A minibinder for the RNase H domain of Mason-Pfizer monkey virus

The binder covered a patch of helices and adjoining loops on the RNase H type-1 domain of the Mason-Pfizer monkey virus Gag-Pro-Pol polyprotein, where exposed hydrophobic side chains lay among histidines, serines and other polar groups.

Target sequence: LNNALLVFTDGSSTGMAAYTLTDTTIKFQTNLNSAQLVELQALIAVLSAFPNQPLNIYTDSAYLAHSIPLLETVAQIKHISETAKLFLQCQQLIYNRSIPFYIGHVRAHSGLPGPIAQGNQRADLATKIVAS

Starting binder, 81 residues: QPRRPLTPEIVLEMMAPEDEDAREQIEDMREVARRSERASGEERRALLEETLEMTEDMMSENPDLREQLEFALETVREEMQ

Predicted starting complex, target first:
Amino acid sequence: LNNALLVFTDGSSTGMAAYTLTDTTIKFQTNLNSAQLVELQALIAVLSAFPNQPLNIYTDSAYLAHSIPLLETVAQIKHISETAKLFLQCQQLIYNRSIPFYIGHVRAHSGLPGPIAQGNQRADLATKIVAS
Amino acid sequence: QPRRPLTPEIVLEMMAPEDEDAREQIEDMREVARRSERASGEERRALLEETLEMTEDMMSENPDLREQLEFALETVREEMQ
């Protein structure tokens, strides 16, 4: 998306969720023990924090990058599992959003395509932004 | 314009495991679930029971997919009610 905020999400199996803007990282502890669900929590935080800005969101979770576009087309989730509740939260944020967003998949080892791959920022993001 | 209901086939479509054997197994499960959507009566229930068994087996063999497969399992059980 043009004029969109570039955001990267991350989640660890220890429960630490994070999202990274160009020069800052926001991180927080969850009680989840699946890295993919923790990263979904990070995505929920991004959508909550920037409801009125266009977003280009990148994740290293193929599950999220594949799942989220499907959520835009399905009826309100009524199931009660932990995973279903998180997807419902995300779905509600997407449904209430009037500003577009993009979500794409990047692989953790190959680094990030586009602007971040142009600099040395990838190594710094892996060690400094998540740690700070 | 009504959105489509969340079905077992869609929840399985959401999964994108990198392991080729897991991906093939999920595609097999999606095919059985898809057939259940076109069936009725005893045939539909048998196809849903087959989907349920396949999901439970995969969950026991793939602990890293447990949460995703539990979501699929929940949707199959709801369809069987």
């Amino acid at each position: 998306l043009n004029n969109a905020l570039l955001v990267f999400t991350d989640g660890s199996s220890t429960g630490m969720a994070a999202y990274t803007l160009t020069d800052t990282t926001i991180k927080f502890q969850t009680n989840l023990n699946s890295a993919q669900l923790v990263e979904l929590q990070a995505l929920i935080a991004v959508l909550s924090a920037f409801p009125n800005q266009p977003l280009n969101i990148y994740t290293d979770s193929a599950y999220l990058a594949h799942s989220i576009p499907l959520l835009e087309t399905v009826a309100q989730i009524k199931h009660i599992s932990e995973t279903a509740k998180l997807f419902l939260q995300c779905q509600q944020l997407i449904y209430n959003r009037s500003i577009p967003f993009y979500i794409g998949h990047v692989r953790a080892h190959s680094g990030l395509p586009g602007p971040i791959a142009q600099g040395n920022q990838r190594a710094d993001l892996a060690t400094k932004i998540v740690a700070s | 314009q009504p959105r489509r209901p969340l079905t077992p086939e869609i929840v399985l479509e959401m999964m994108a495991p990198e392991d080729e054997d897991a991906r093939e197994q999920i595609e097999d499960m999606r095919e059985v679930a898809r057939r259940s959507e076109r069936a009725s009566g005893e045939e539909r229930r048998a196809l849903l029971e087959e989907t349920l068994e396949m999901t439970e087996d995969m969950m026991s063999e793939n602990p890293d997919l447990r949460e995703q497969l539990e979501f699929a399992l929940e949707t199959v059980r709801e369809e069987m009610q």

All structures were computed rather than measured, as was every judgment that a substitution strengthened binding, weakened it or left it alone. Each design was made from the current lead and compared with it, beginning with the starting binder. Substitutions always refer to the binder.

1. E67→Y left the predicted binding about the same and was not kept. In the binder's fourth helix, E67 had rested against target L37. The tyrosine preserved that contact, reached target S34, and formed a hydrogen bond to target N33 and a backbone hydrogen bond to target T83. A longer reach along this mostly polar surface thus brought no net benefit.

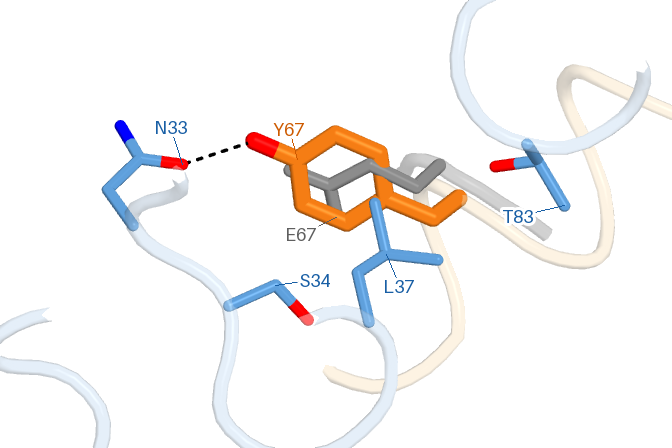
E67→Y, with the old side chain in gray, the new one in orange and target N33, S34, L37 and T83 in blue. Only one of the repeated predictions is pictured each time, with dashes for its possible hydrogen bonds; the text follows the consensus of the predictions, so the two can differ.

2. A16→F came out behind in the prediction. The alanine, in the loop after the binder's first helix, had fitted against target A62 and H66, whereas the phenylalanine found no steady partner. Binder M15 picked up contacts with target Y63 and F87, but the fourth helix lost some packing. The ring was probably too large for the site, and alanine stayed.

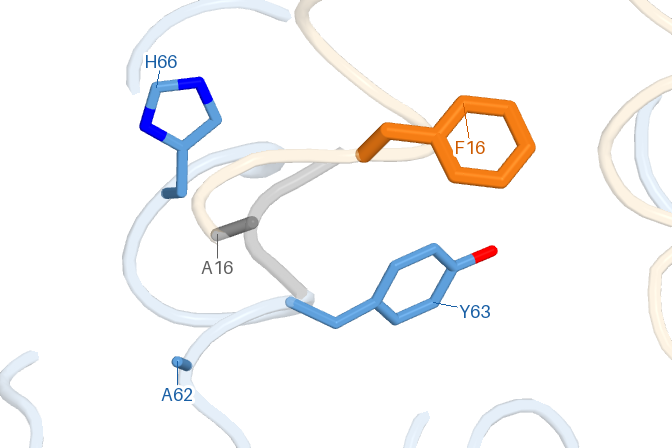
A16→F beside target A62, Y63 and H66.

3. R3→A + E78→Q finished about level with the current lead and was not adopted. In the binder's N-terminal loop, R3 had stretched across target T73, V74, A75 and Y95, hydrogen bonding to the tyrosine; alanine reached only A75. In the fourth helix, Q78 touched and hydrogen bonded to target H79 just as the glutamate had. Neither charge appeared essential, although opposing effects of the two substitutions could have cancelled.

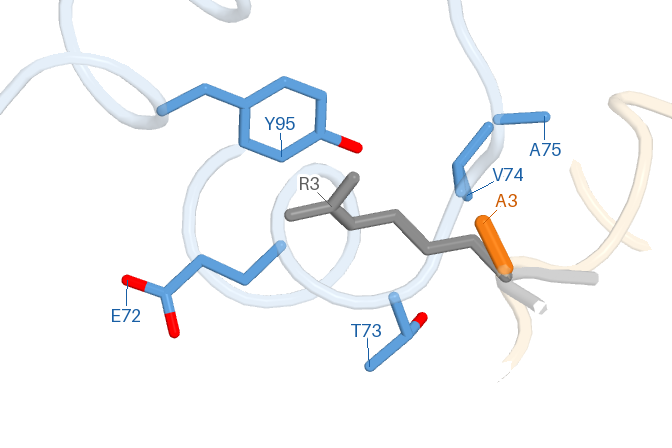
R3→A with target E72, T73, V74, A75 and Y95.

4. With M15→F, the modelled interaction got weaker. This loop methionine had only grazed target Y63 and H66. The phenylalanine settled against Y63, and binder L6 and T75 gained contacts with target H79. These additions did not explain the setback, and the substitution was dropped.

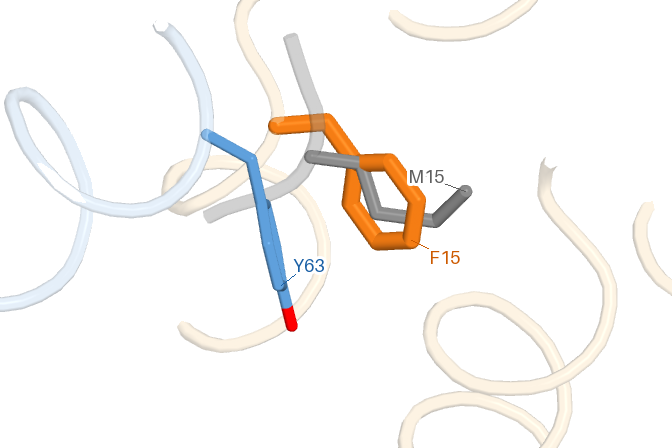
M15→F next to target Y63.

5. M14→L was computed to be unfavorable. Like the methionine, the leucine in the first helix lay against target S67, L70 and F87, and it added a backbone hydrogen bond to target Y63. However, binder E13 lost its backbone hydrogen bond to target H66, and binder R3 no longer lay against target V74 and Y95. A branched side chain may have seated the helix less well than the flexible methionine, which was retained.

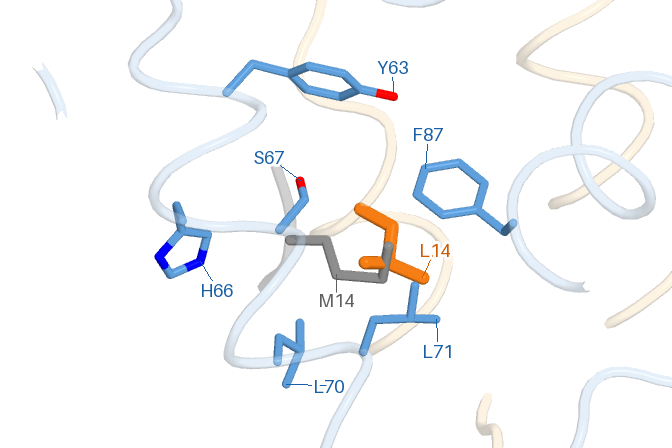
M14→L among target Y63, H66, S67, L70, L71 and F87.

6. L6→F + T75→V came out far ahead in the prediction and became the current lead. In the N-terminal loop, F6 kept the leucine's contacts with target V74 and I77 and extended to target H79. In the fourth helix, V75 leaned on that same histidine, as the threonine had, but with a methyl group in place of the hydroxyl. Both substitutions put more nonpolar surface against one target loop, and this design alone could not separate their effects.

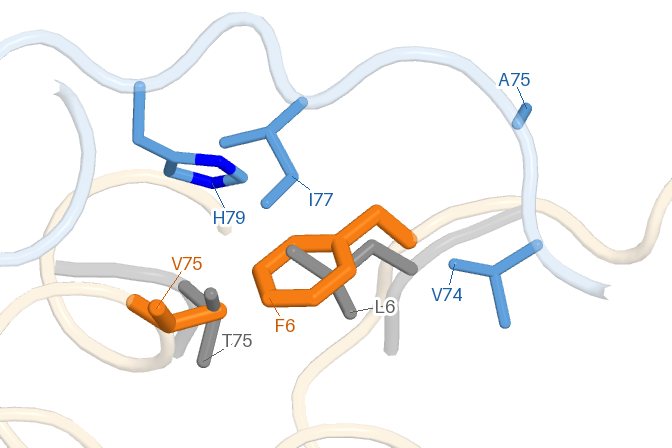
L6→F + T75→V with target V74, A75, I77 and H79.

7. Q68→Y weakened the modelled interaction and was discarded. The glutamine, in the fourth helix, had lain against target Y63, and the tyrosine touched target Q36 and F87 as well. The wider contact did not account for the result, though a rigid ring may have suited this partly polar site less well than a slender amide.

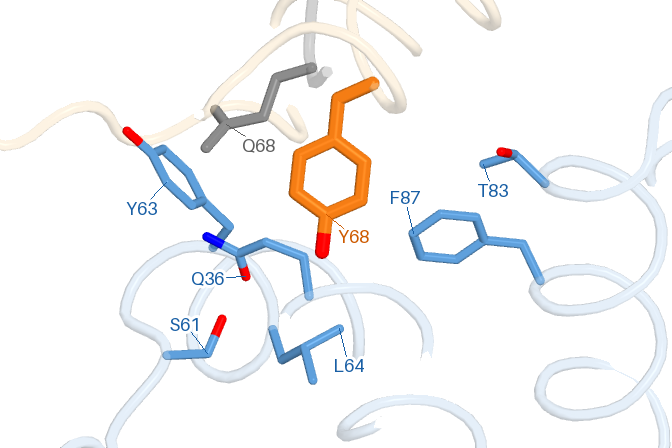
Q68→Y surrounded by target Q36, S61, Y63, L64, T83 and F87.

8. F6→L made little difference to the prediction, so the current lead kept F6. The restored leucine touched target V74, I77 and H79, just as the phenylalanine had. Because this design differed from the starting binder only by T75→V, it pointed to the valine as the main source of the large gain in design 6. A plausible reason was that valine could pack beside target H79 without the cost of shielding a hydroxyl from water.

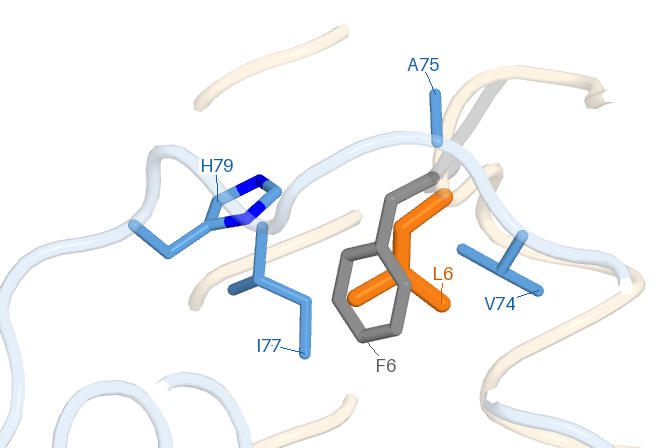
F6→L beside target V74, A75, I77 and H79.

9. E78→Y was computed to be favorable and was carried forward. The old and new side chains both lay against target H79, and no contacts changed elsewhere. The improvement may have come from the nature of the contact, since an aromatic ring offers a histidine a broader, flatter surface than glutamate does.

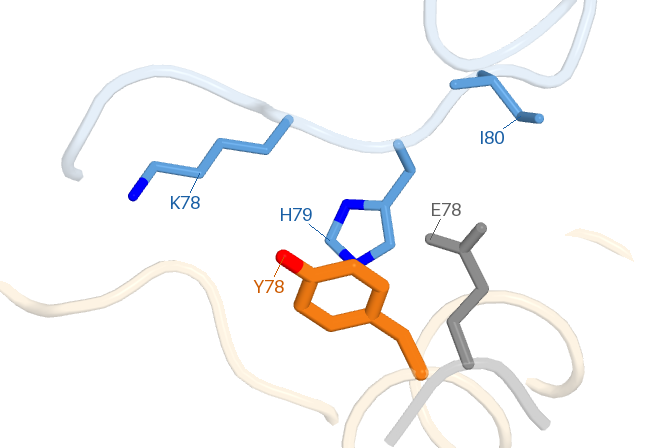
E78→Y near target K78, H79 and I80.

10. Predicted binding held roughly steady with E67→N, and the current lead was unchanged. Asparagine took over the glutamate's hydrogen bond to target S34, suggesting that no negative charge was needed there. Farther along the helix, binder V75 and Y78 gained contact with target I80, while binder E74 lost its hydrogen bond to that residue's backbone and its contact with target H79.

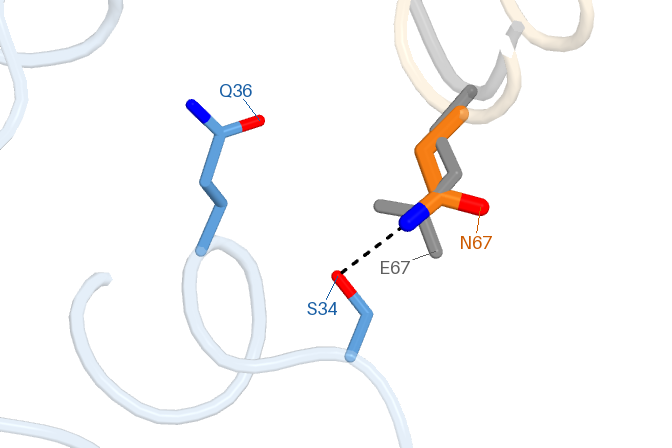
E67→N with target S34 and Q36.

11. E18→D fell behind in the prediction and was set aside. From the loop after the first helix, E18 had formed a salt bridge with target R107. Aspartate carries the same charge but is one methylene shorter, and it scarcely reached the arginine. The broken salt bridge was the likeliest cause, although binder E74 also lost part of its hold on target H79, I80 and S81.

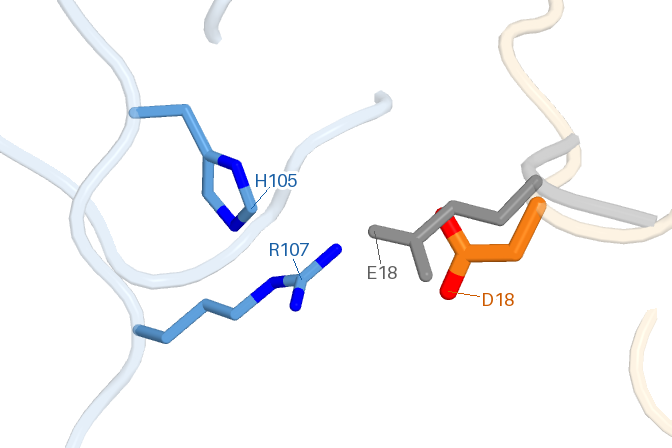
E18→D with target H105 and R107.

12. I10→V made the modelled interaction slightly stronger, and this design became the current lead. The smaller side chain in the first helix still touched target V74, and binder R4 gained a contact with the same residue. Removing a methyl group may have let the N-terminal loop settle closer, though so small a gain supported only a tentative explanation.

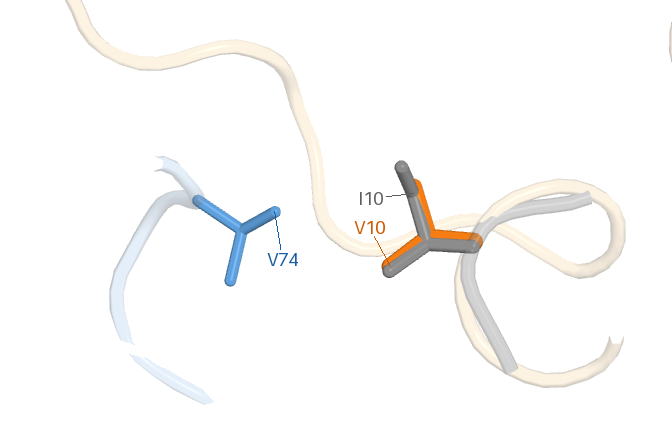
I10→V next to target V74.

13. Q68→F was unfavorable in the computation, and glutamine stayed. In the current lead, Q68 hydrogen bonded to target Q36 and rested on target Y63. Phenylalanine touched both, along with target F87, but could not make the hydrogen bond. Tyrosine had also fallen behind, from a lead that lacked this bond, so aromatic bulk was probably part of the problem.

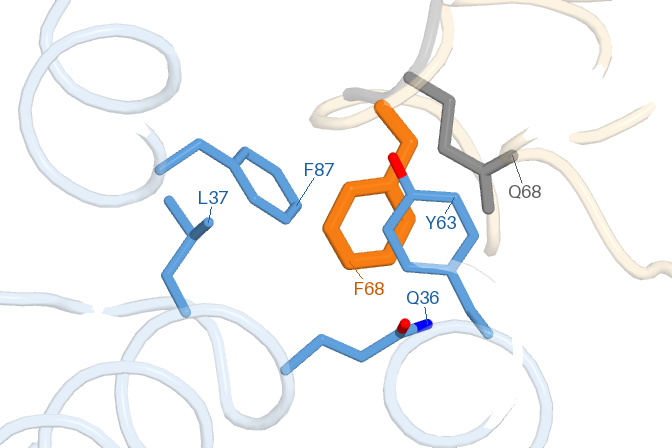
Q68→F among target Q36, L37, Y63 and F87.

14. F6→I + E13→D came out far behind in the prediction and was not kept. I6 still touched target V74, I77 and H79. In the first helix, D13 preserved the backbone hydrogen bond to target H66 but lost the glutamate's contact with target L70. Binder R4 and V10 also came away from target V74. The shorter acid, the β-branched isoleucine or both may have loosened packing over this hydrophobic patch; neither was tested alone.

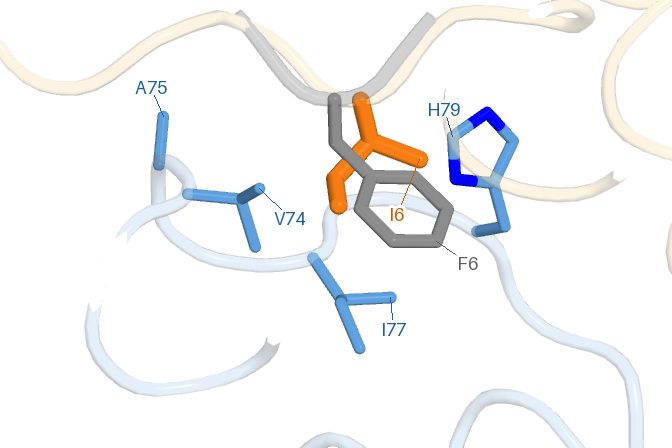
F6→I with target V74, A75, I77 and H79.

The best binder overall was design 12, which carried L6→F + I10→V + T75→V + E78→Y. It came out far ahead of the starting binder in the prediction, and its interface was modelled with confidence.

Final sequence: QPRRPFTPEVVLEMMAPEDEDAREQIEDMREVARRSERASGEERRALLEETLEMTEDMMSENPDLREQLEFALEVVRYEMQ

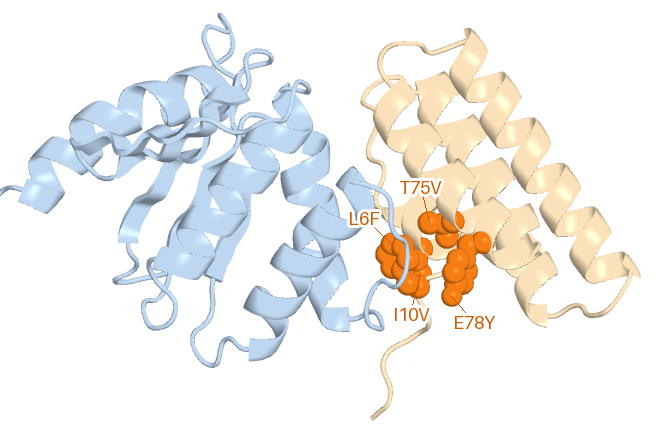
The whole final complex, with the target in pale blue, the binder in pale orange and the side chains that differ from the start as orange spheres.

The predictions favored nonpolar and aromatic side chains against the target loop from V74 to H79. Valine at binder position 75 appeared to matter most, tyrosine at 78 added a clear gain, and valine at 10 a slight one. Position 6 accepted phenylalanine or leucine about equally. In the final model, binder F71 covered target T83, A84 and F87, binder E74 hydrogen bonded to target I80 and S81, and the backbone of binder R4 paired with that of target A75, although none of these positions was varied.

Elsewhere on the binder, the predictions preferred a flexible methionine at 14 against target L70 and F87, a small alanine at 16, a glutamate at 18 long enough to reach target R107, and glutamine at 68 beside target Q36 and Y63. Position 67 tolerated glutamate, asparagine or tyrosine. The predictions disfavored phenylalanine at 15 or 16, phenylalanine or tyrosine at 68, leucine at 14, aspartate at 18, and isoleucine at 6 combined with aspartate at 13. Extra contacts alone were a poor guide: the aromatic rings introduced against target Y63 all added contacts yet weakened predicted binding.